Q: The target is protein AW729_05040 from an unclassified Methanosphaera: MKKDVLTADEGKLALKIVRENILSILNDETYNCEYVLPDVFNEKLGVFVTLNKNNSLRGCIGYPEPYEKLIDALLDVSLAAAFDDPRFNPLTKDEYPDIEVEISVLTKPQRIIVDNYEEYLSKIELGVDGLIIEKGYNRGLFLPQVATEQNWNIEEYLTNLCYKAGLPSDSWMDDDCVLYNFQAQIINE

The starting minibinder is: RKRRKKRREFWIQVKFGGRLQQVLIVIDEEDPPEVLAANEAFIAALRAGDDDAAEAAYREVQRLRQ

In silico complex, binder last:
């Protein structure tokens, strides 16, 4: 079930904040966000910031866990995506006009409660639900778009999630394995 | 108080064997040398676009950190 976390105006504000934060660092300044922020920016939510340049990935950093307020996470991951993604050199001022910003805002993960593992098959919606699996020290996560982009059915989604977490492929069937779902709202420039 | 330089954790989106997924990058200069080497191999493979090498290196990082 797709659910918008931010309104259209709130999404535009979030994009503006990301842009201003990055530009401030490029200009050797500290960003001071002076907007009167809607209440949602004070909610603890996960977020990813993706920078694209010429239709190619230029940086993508996120905090899927809702440990920080959305505004604080947004300010942190926007700079990390621009300057700290180890796959790329730090963003330069010359590149800035060529960048396109995308924000993925995540809902809080909720444990999927089941009486038996077969119930997962009816409680997970492909293309809507991101998943987190957790067992002991092992943890894996997929954003909602992953299953659709891979053209997986639900069992394939769960099997690959186990693999990603470093778990046997059928671990999602175990009573001591915990699964969570969450949703993502994609906000593009 | 600045403790962020000691350990950096963030999630990136990668493609392993044509499969899109999100993985945790941990950068901690105090990690054991074998973990540092495996992580460097992982990042180098990502920069080179060598998906198979990146996946193998990522699995080794996971193994070493368990």

A: The structures and the effect of each sequence change are computed, not measured.

Q: Do the binder replacements E9→D, W11→Y and R59→N weaken or strengthen its grip?

A: Neither, the predicted grip is essentially unchanged. Like tryptophan, the binder's Y11 rests against target F48 and P64 and keeps a backbone hydrogen bond with G62, suggesting that either ring serves. Position 9 still only grazes target Y63, while binder residues 59 and 47 lose hydrogen bonds to the target backbone at Y163 and R87. The starting design stays.

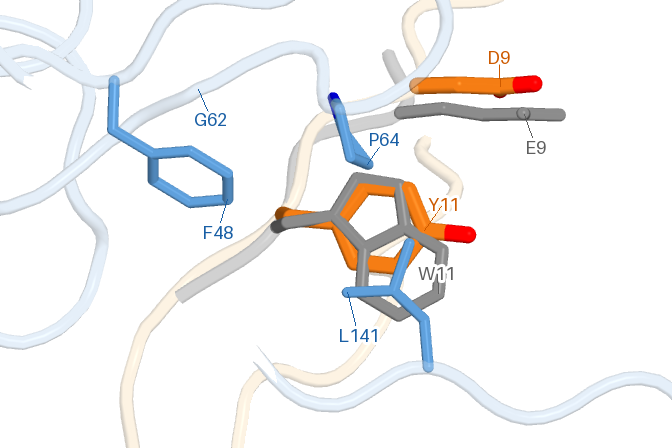
W11→Y and E9→D, with old side chains in gray, new ones in orange, and target F48, G62, P64 and L141 in blue. In every panel, a dashed line is a polar contact in that particular model; the discussion ignores those that don't recur across predictions.

Q: Are Q21→R and R59→A likely to make the binder stickier?

A: No, it is predicted to be less sticky, and neither is kept. Binder Q21 lies against target F142 and K164, so an arginine there might be repelled by the lysine. Alanine also removes the side chain that bonds to target Y163. This candidate has no reliable modelled position, so both explanations are tentative.

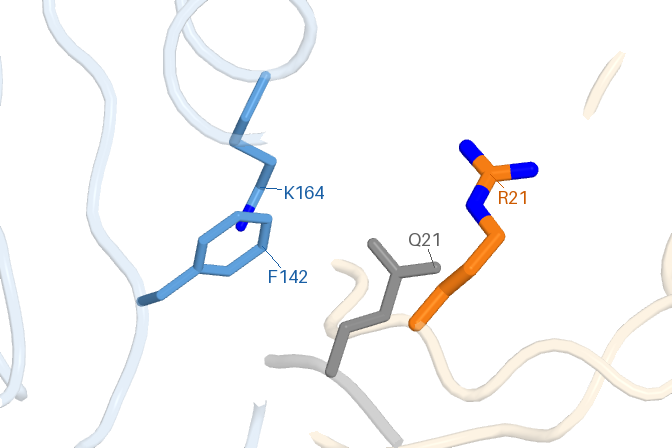
Q21→R with target F142 and K164.

Q: Can I order I12→M and Q21→E without worrying about losing binding?

A: Yes, predicted binding improves, making this the best design so far. Binder I12 leans on target R87, whereas M12 also reaches I61 and P86, perhaps because a longer, flexible, nonpolar chain fits that patch better. Binder E21 gives up glutamine's contacts with target F142 and K164. Neither replacement is tested alone.

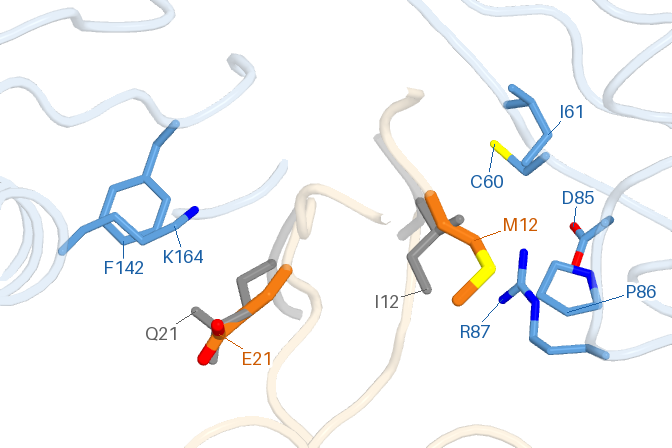
I12→M and Q21→E with target I61, P86, R87, F142 and K164.

Q: Are N39→Q and V61→L bad news for binding?

A: No, they are very good news: predicted binding improves greatly, and both carry forward. Neither helical position touches the target steadily, before or after. Elsewhere, binder K15 gains a salt bridge with target E149 and binder L20 meets target V146, while binder R19 eases off target Q150. The helices may shift how the strands sit, but direct contacts at the replaced positions don't explain the gain.

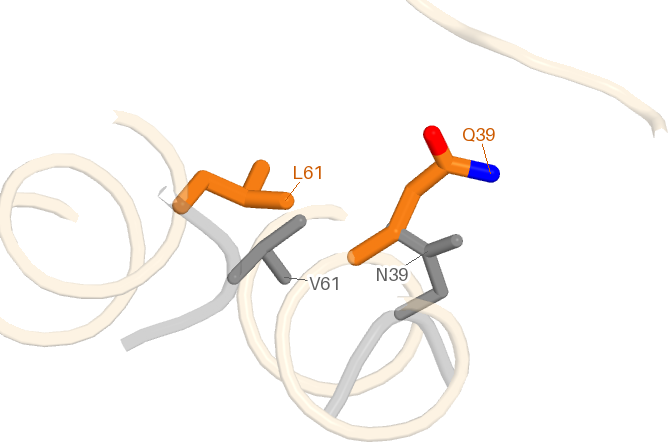
N39→Q and V61→L, with no target residue near enough to draw.

Q: If R59→Q is adopted, is it worth keeping?

A: Yes, computed binding improves, and it joins the best design so far. By now this residue in the binder's second helix has no lasting target contact, and glutamine adds none, so the reason is unclear.

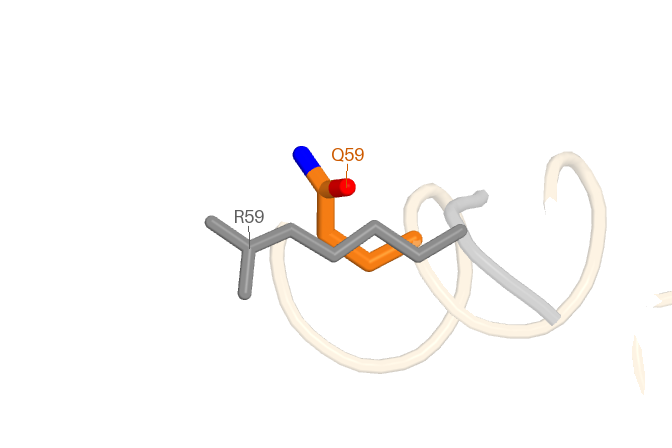
R59→Q, with no target residue close enough to show.

Q: Do F10→W and E21→I loosen or tighten the grip?

A: They loosen the predicted grip greatly and are dropped. Binder F10, on the first strand, nestles among target I61, A80, D84 and P86. The bulkier tryptophan trades A80 for Y63. Binder E21, which now forms a salt bridge with target K164, becomes an isoleucine that only brushes target F142. Binder L20 also loses target V146, though binder R8 gains a salt bridge with target D76. A poorer ring fit or the lost polar partner for K164 could be responsible.

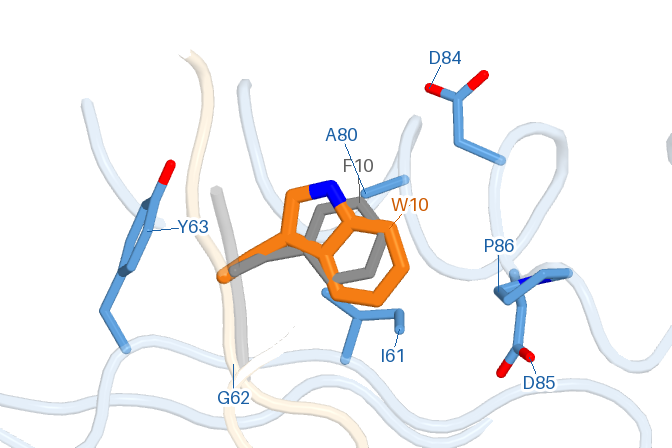
F10→W with target I61, Y63, A80, D84 and P86.

Q: Is E9→R likely to make the binder stickier?

A: No, it is predicted to be less sticky, so E9 stays. Either side chain only skims target Y63. Binder F10 gains contact with that tyrosine, while binder Q22 loses its hydrogen bond to the backbone of target L143. The charge reversal may act indirectly, since its own contacts explain little.

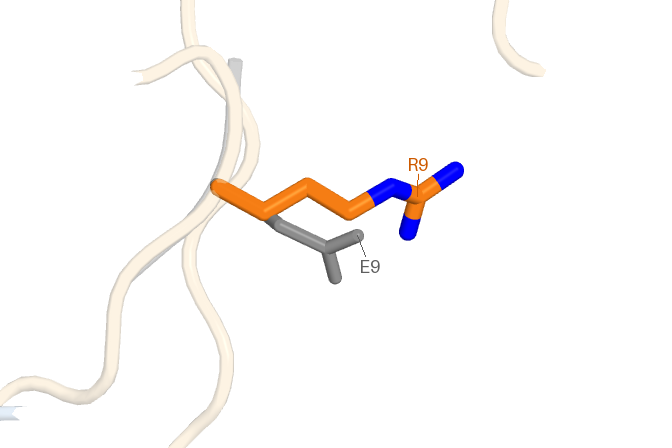
E9→R, with no target residue near enough to draw.

Q: Can I order R4→K and Q13→D without losing binding?

A: No, binding is expected to drop, and neither is kept. Lysine retains the charge of the binder's loop residue R4 but loses its salt bridge with target D84. Binder D13 keeps the backbone bonds to target C60 and R87 and adds contact with F48, but loses the hydrogen bond to Q145, perhaps because it is shorter. Binder Q22 also loses its bonds to target L143 and K164.

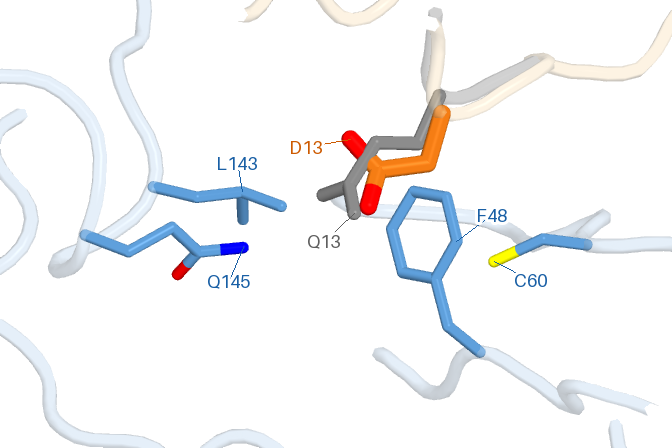
Q13→D with target F48, C60, L143 and Q145.

Q: Are R7→L, F10→H and L20→M bad news for binding?

A: Yes, very bad news in the prediction, so this candidate is set aside. Leucine loses binder R7's hydrogen bond and packing with target Y63. Binder H10 leaves target D84 and P86 for Y63 and a hydrogen bond with D76, and its polar ring may suit this partly nonpolar patch less well. Binder M20 preserves leucine's contacts, while binder Q13 loses its bond to target Q145. No single replacement can be blamed.

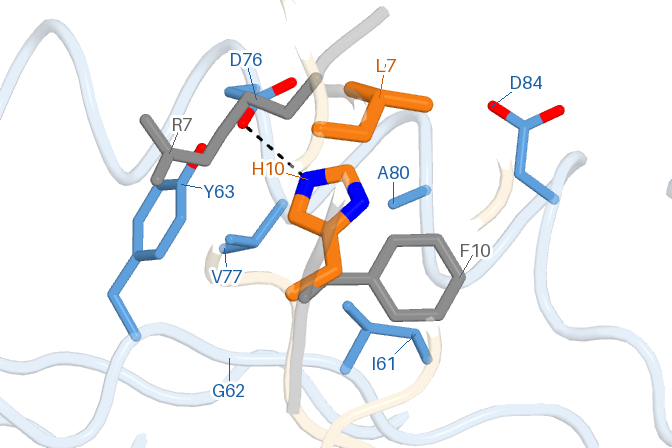
F10→H and R7→L with target I61, Y63, D76, A80 and D84.

Q: Would W11→V, M12→V and L20→F be worth keeping?

A: No, predicted binding declines sharply, and the candidate cannot be placed on the target with confidence. Short valines probably cannot cover target F48 and P64 as binder W11 does, or target I61, P86 and R87 as binder M12 does. Phenylalanine might also crowd the space beside target Q145, V146 and E149.

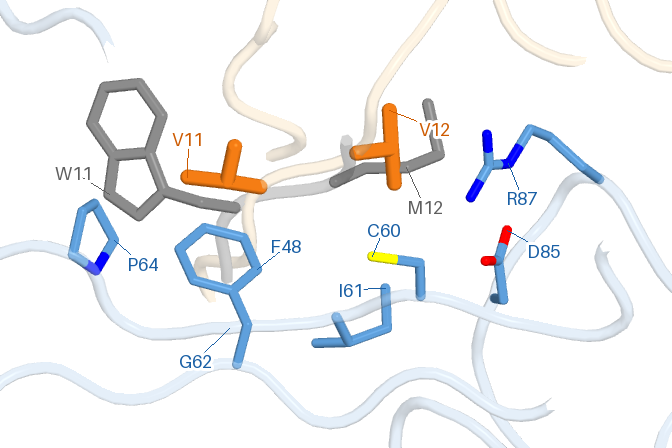
W11→V and M12→V with target F48, I61, P64 and R87.

Q: Do E9→Q, F10→D and Q22→G weaken or strengthen the grip?

A: They greatly weaken the predicted grip and are discarded. No dependable bound arrangement emerges, so only the old contacts offer clues. Aspartate replaces the ring lying on target I61 and A80 with a negative charge near D84. Glycine removes binder Q22's side chain from target F48 and L143 and may loosen the second strand.

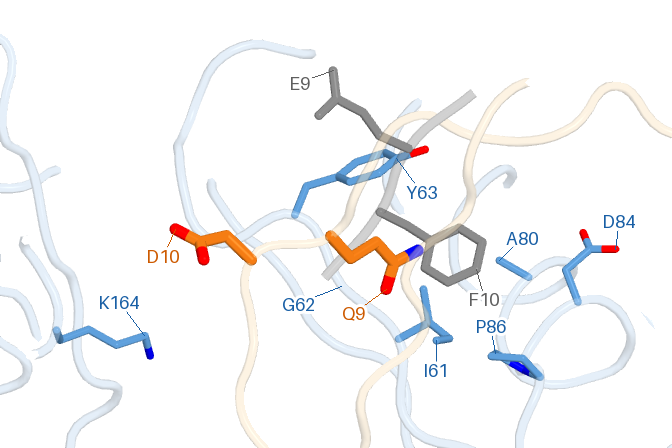
F10→D and E9→Q laid onto the earlier design's pose, with target I61, Y63, A80, D84 and P86.

Q: Are R19→K and I25→L likely to make the binder stickier?

A: No, it is modelled as less sticky, and both are dropped. Binder position 19 still just grazes target Q150. Binder L25 presses on target P86 more than isoleucine does, but binder F10 shifts from target P86 to Y63, and binder M12 loses target R87. Leucine's different branching may disturb its neighbours.

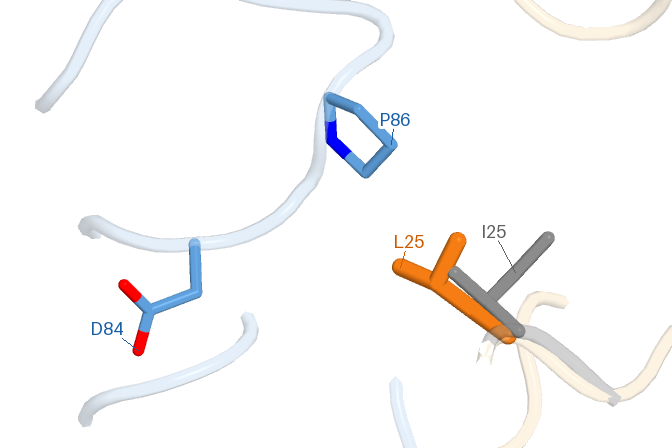
I25→L with target D84 and P86.

Q: Can I order M12→Y and L20→H without worrying about binding?

A: No, predicted binding falls steeply, so M12 and L20 stay. The candidate's position on the target is uncertain. A rigid tyrosine may not fit where methionine lies along target I61, P86 and R87, and polar histidine may be a poor substitute for leucine against target V146.

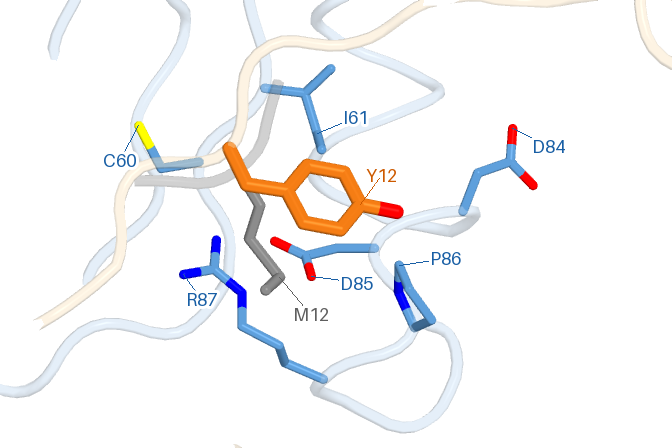
M12→Y with target I61, D85, P86 and R87.

Q: Are R19→L, E21→Q and R47→N bad news for binding?

A: No, they are good news for predicted binding, and this becomes the best design so far. Where binder R19 only skims target Q150, leucine settles against Q150 and W152, plausibly a good nonpolar match for the tryptophan. Binder Q21 holds target K164 by a hydrogen bond instead of a salt bridge. The shorter binder N47 gives up hydrogen bonds to the target backbone at P86 and R87. Target P86 also swaps binder F10 for I25, and binder L20 loses target Q145. The gain belongs to the three replacements together.

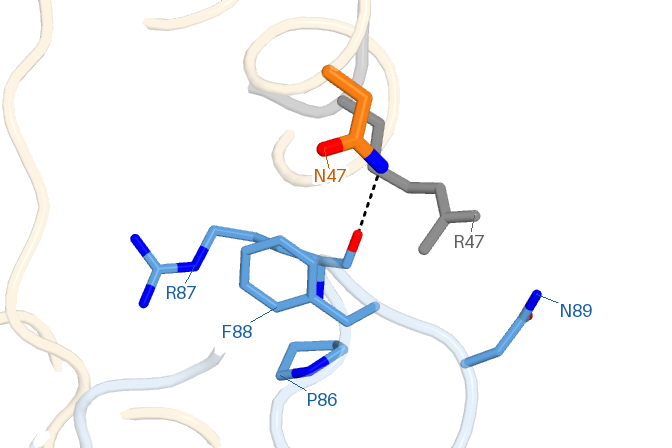
R47→N with target P86, R87, F88 and N89.

Q: If Q13→K is adopted, is it worth keeping?

A: No, computed binding declines. Binder K13 keeps the backbone bonds to target C60 and R87 and adds contact with F48 and L143, but loses the hydrogen bond to Q145. Binder L20 regains target Q145, while binder Q22 loses its bond to target K164. The aspartate candidate loses those same two bonds, suggesting that they matter more than extra packing.

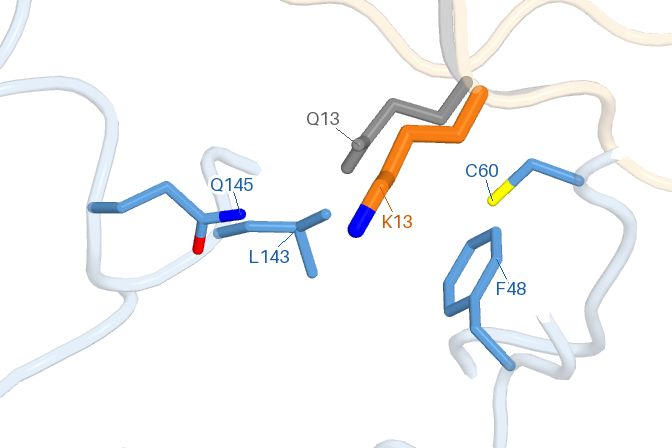
Q13→K with target F48, C60, L143 and Q145.

Q: Which design is best overall?

A: The one carrying I12→M, R19→L, N39→Q, R47→N, R59→Q and V61→L, with position 21 back at glutamine. It is predicted to bind far better than the start, with a confidently modelled interface: RKRRKKRREFWMQVKFGGLLQQVLIVIDEEDPPEVLAAQEAFIAALNAGDDDAAEAAYQELQRLRQ

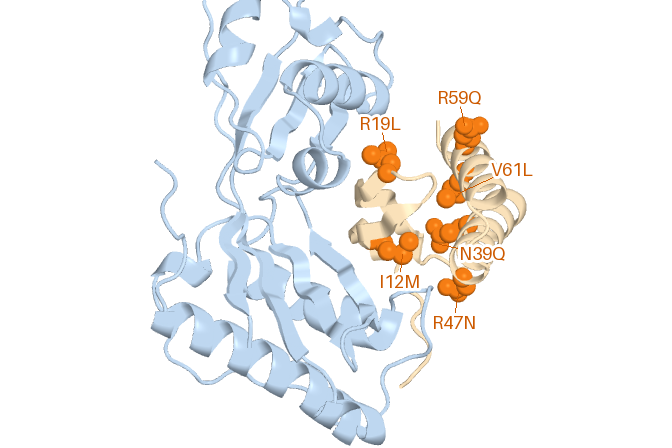
The final complex, with the target pale blue, the binder pale orange, and side chains that differ from the start as orange spheres.

Q: What does this target want from a binder?

A: The predictions favor an interface carried by two binder strands. On the first, they favor phenylalanine at 10 against target I61 and A80, an aromatic ring at 11 over target F48 and P64, flexible methionine at 12 along target I61, P86 and R87, and glutamine at 13 reaching target Q145. Backbone hydrogen bonds pair this strand with target C60 and G62. Positive side chains flank it, with binder R1 and R8 meeting target D84, and binder K15 meeting target E149.

On the second strand, they favor leucines at 19 and 20 against target W152 and V146, a hydrogen bond acceptor at 21 for target K164, and glutamine at 22 against target F48 and L143. The binder's helical Q39 and L61, as a pair, and Q59 are also favored, despite having no steady target contact.

They disfavor arginine at binder position 9 and a charge at 13. Candidates with polar or bulkier residues at 10, valine or tyrosine at 12, or rings at 20 fare far worse, although each of those replacements comes with others that may share the blame.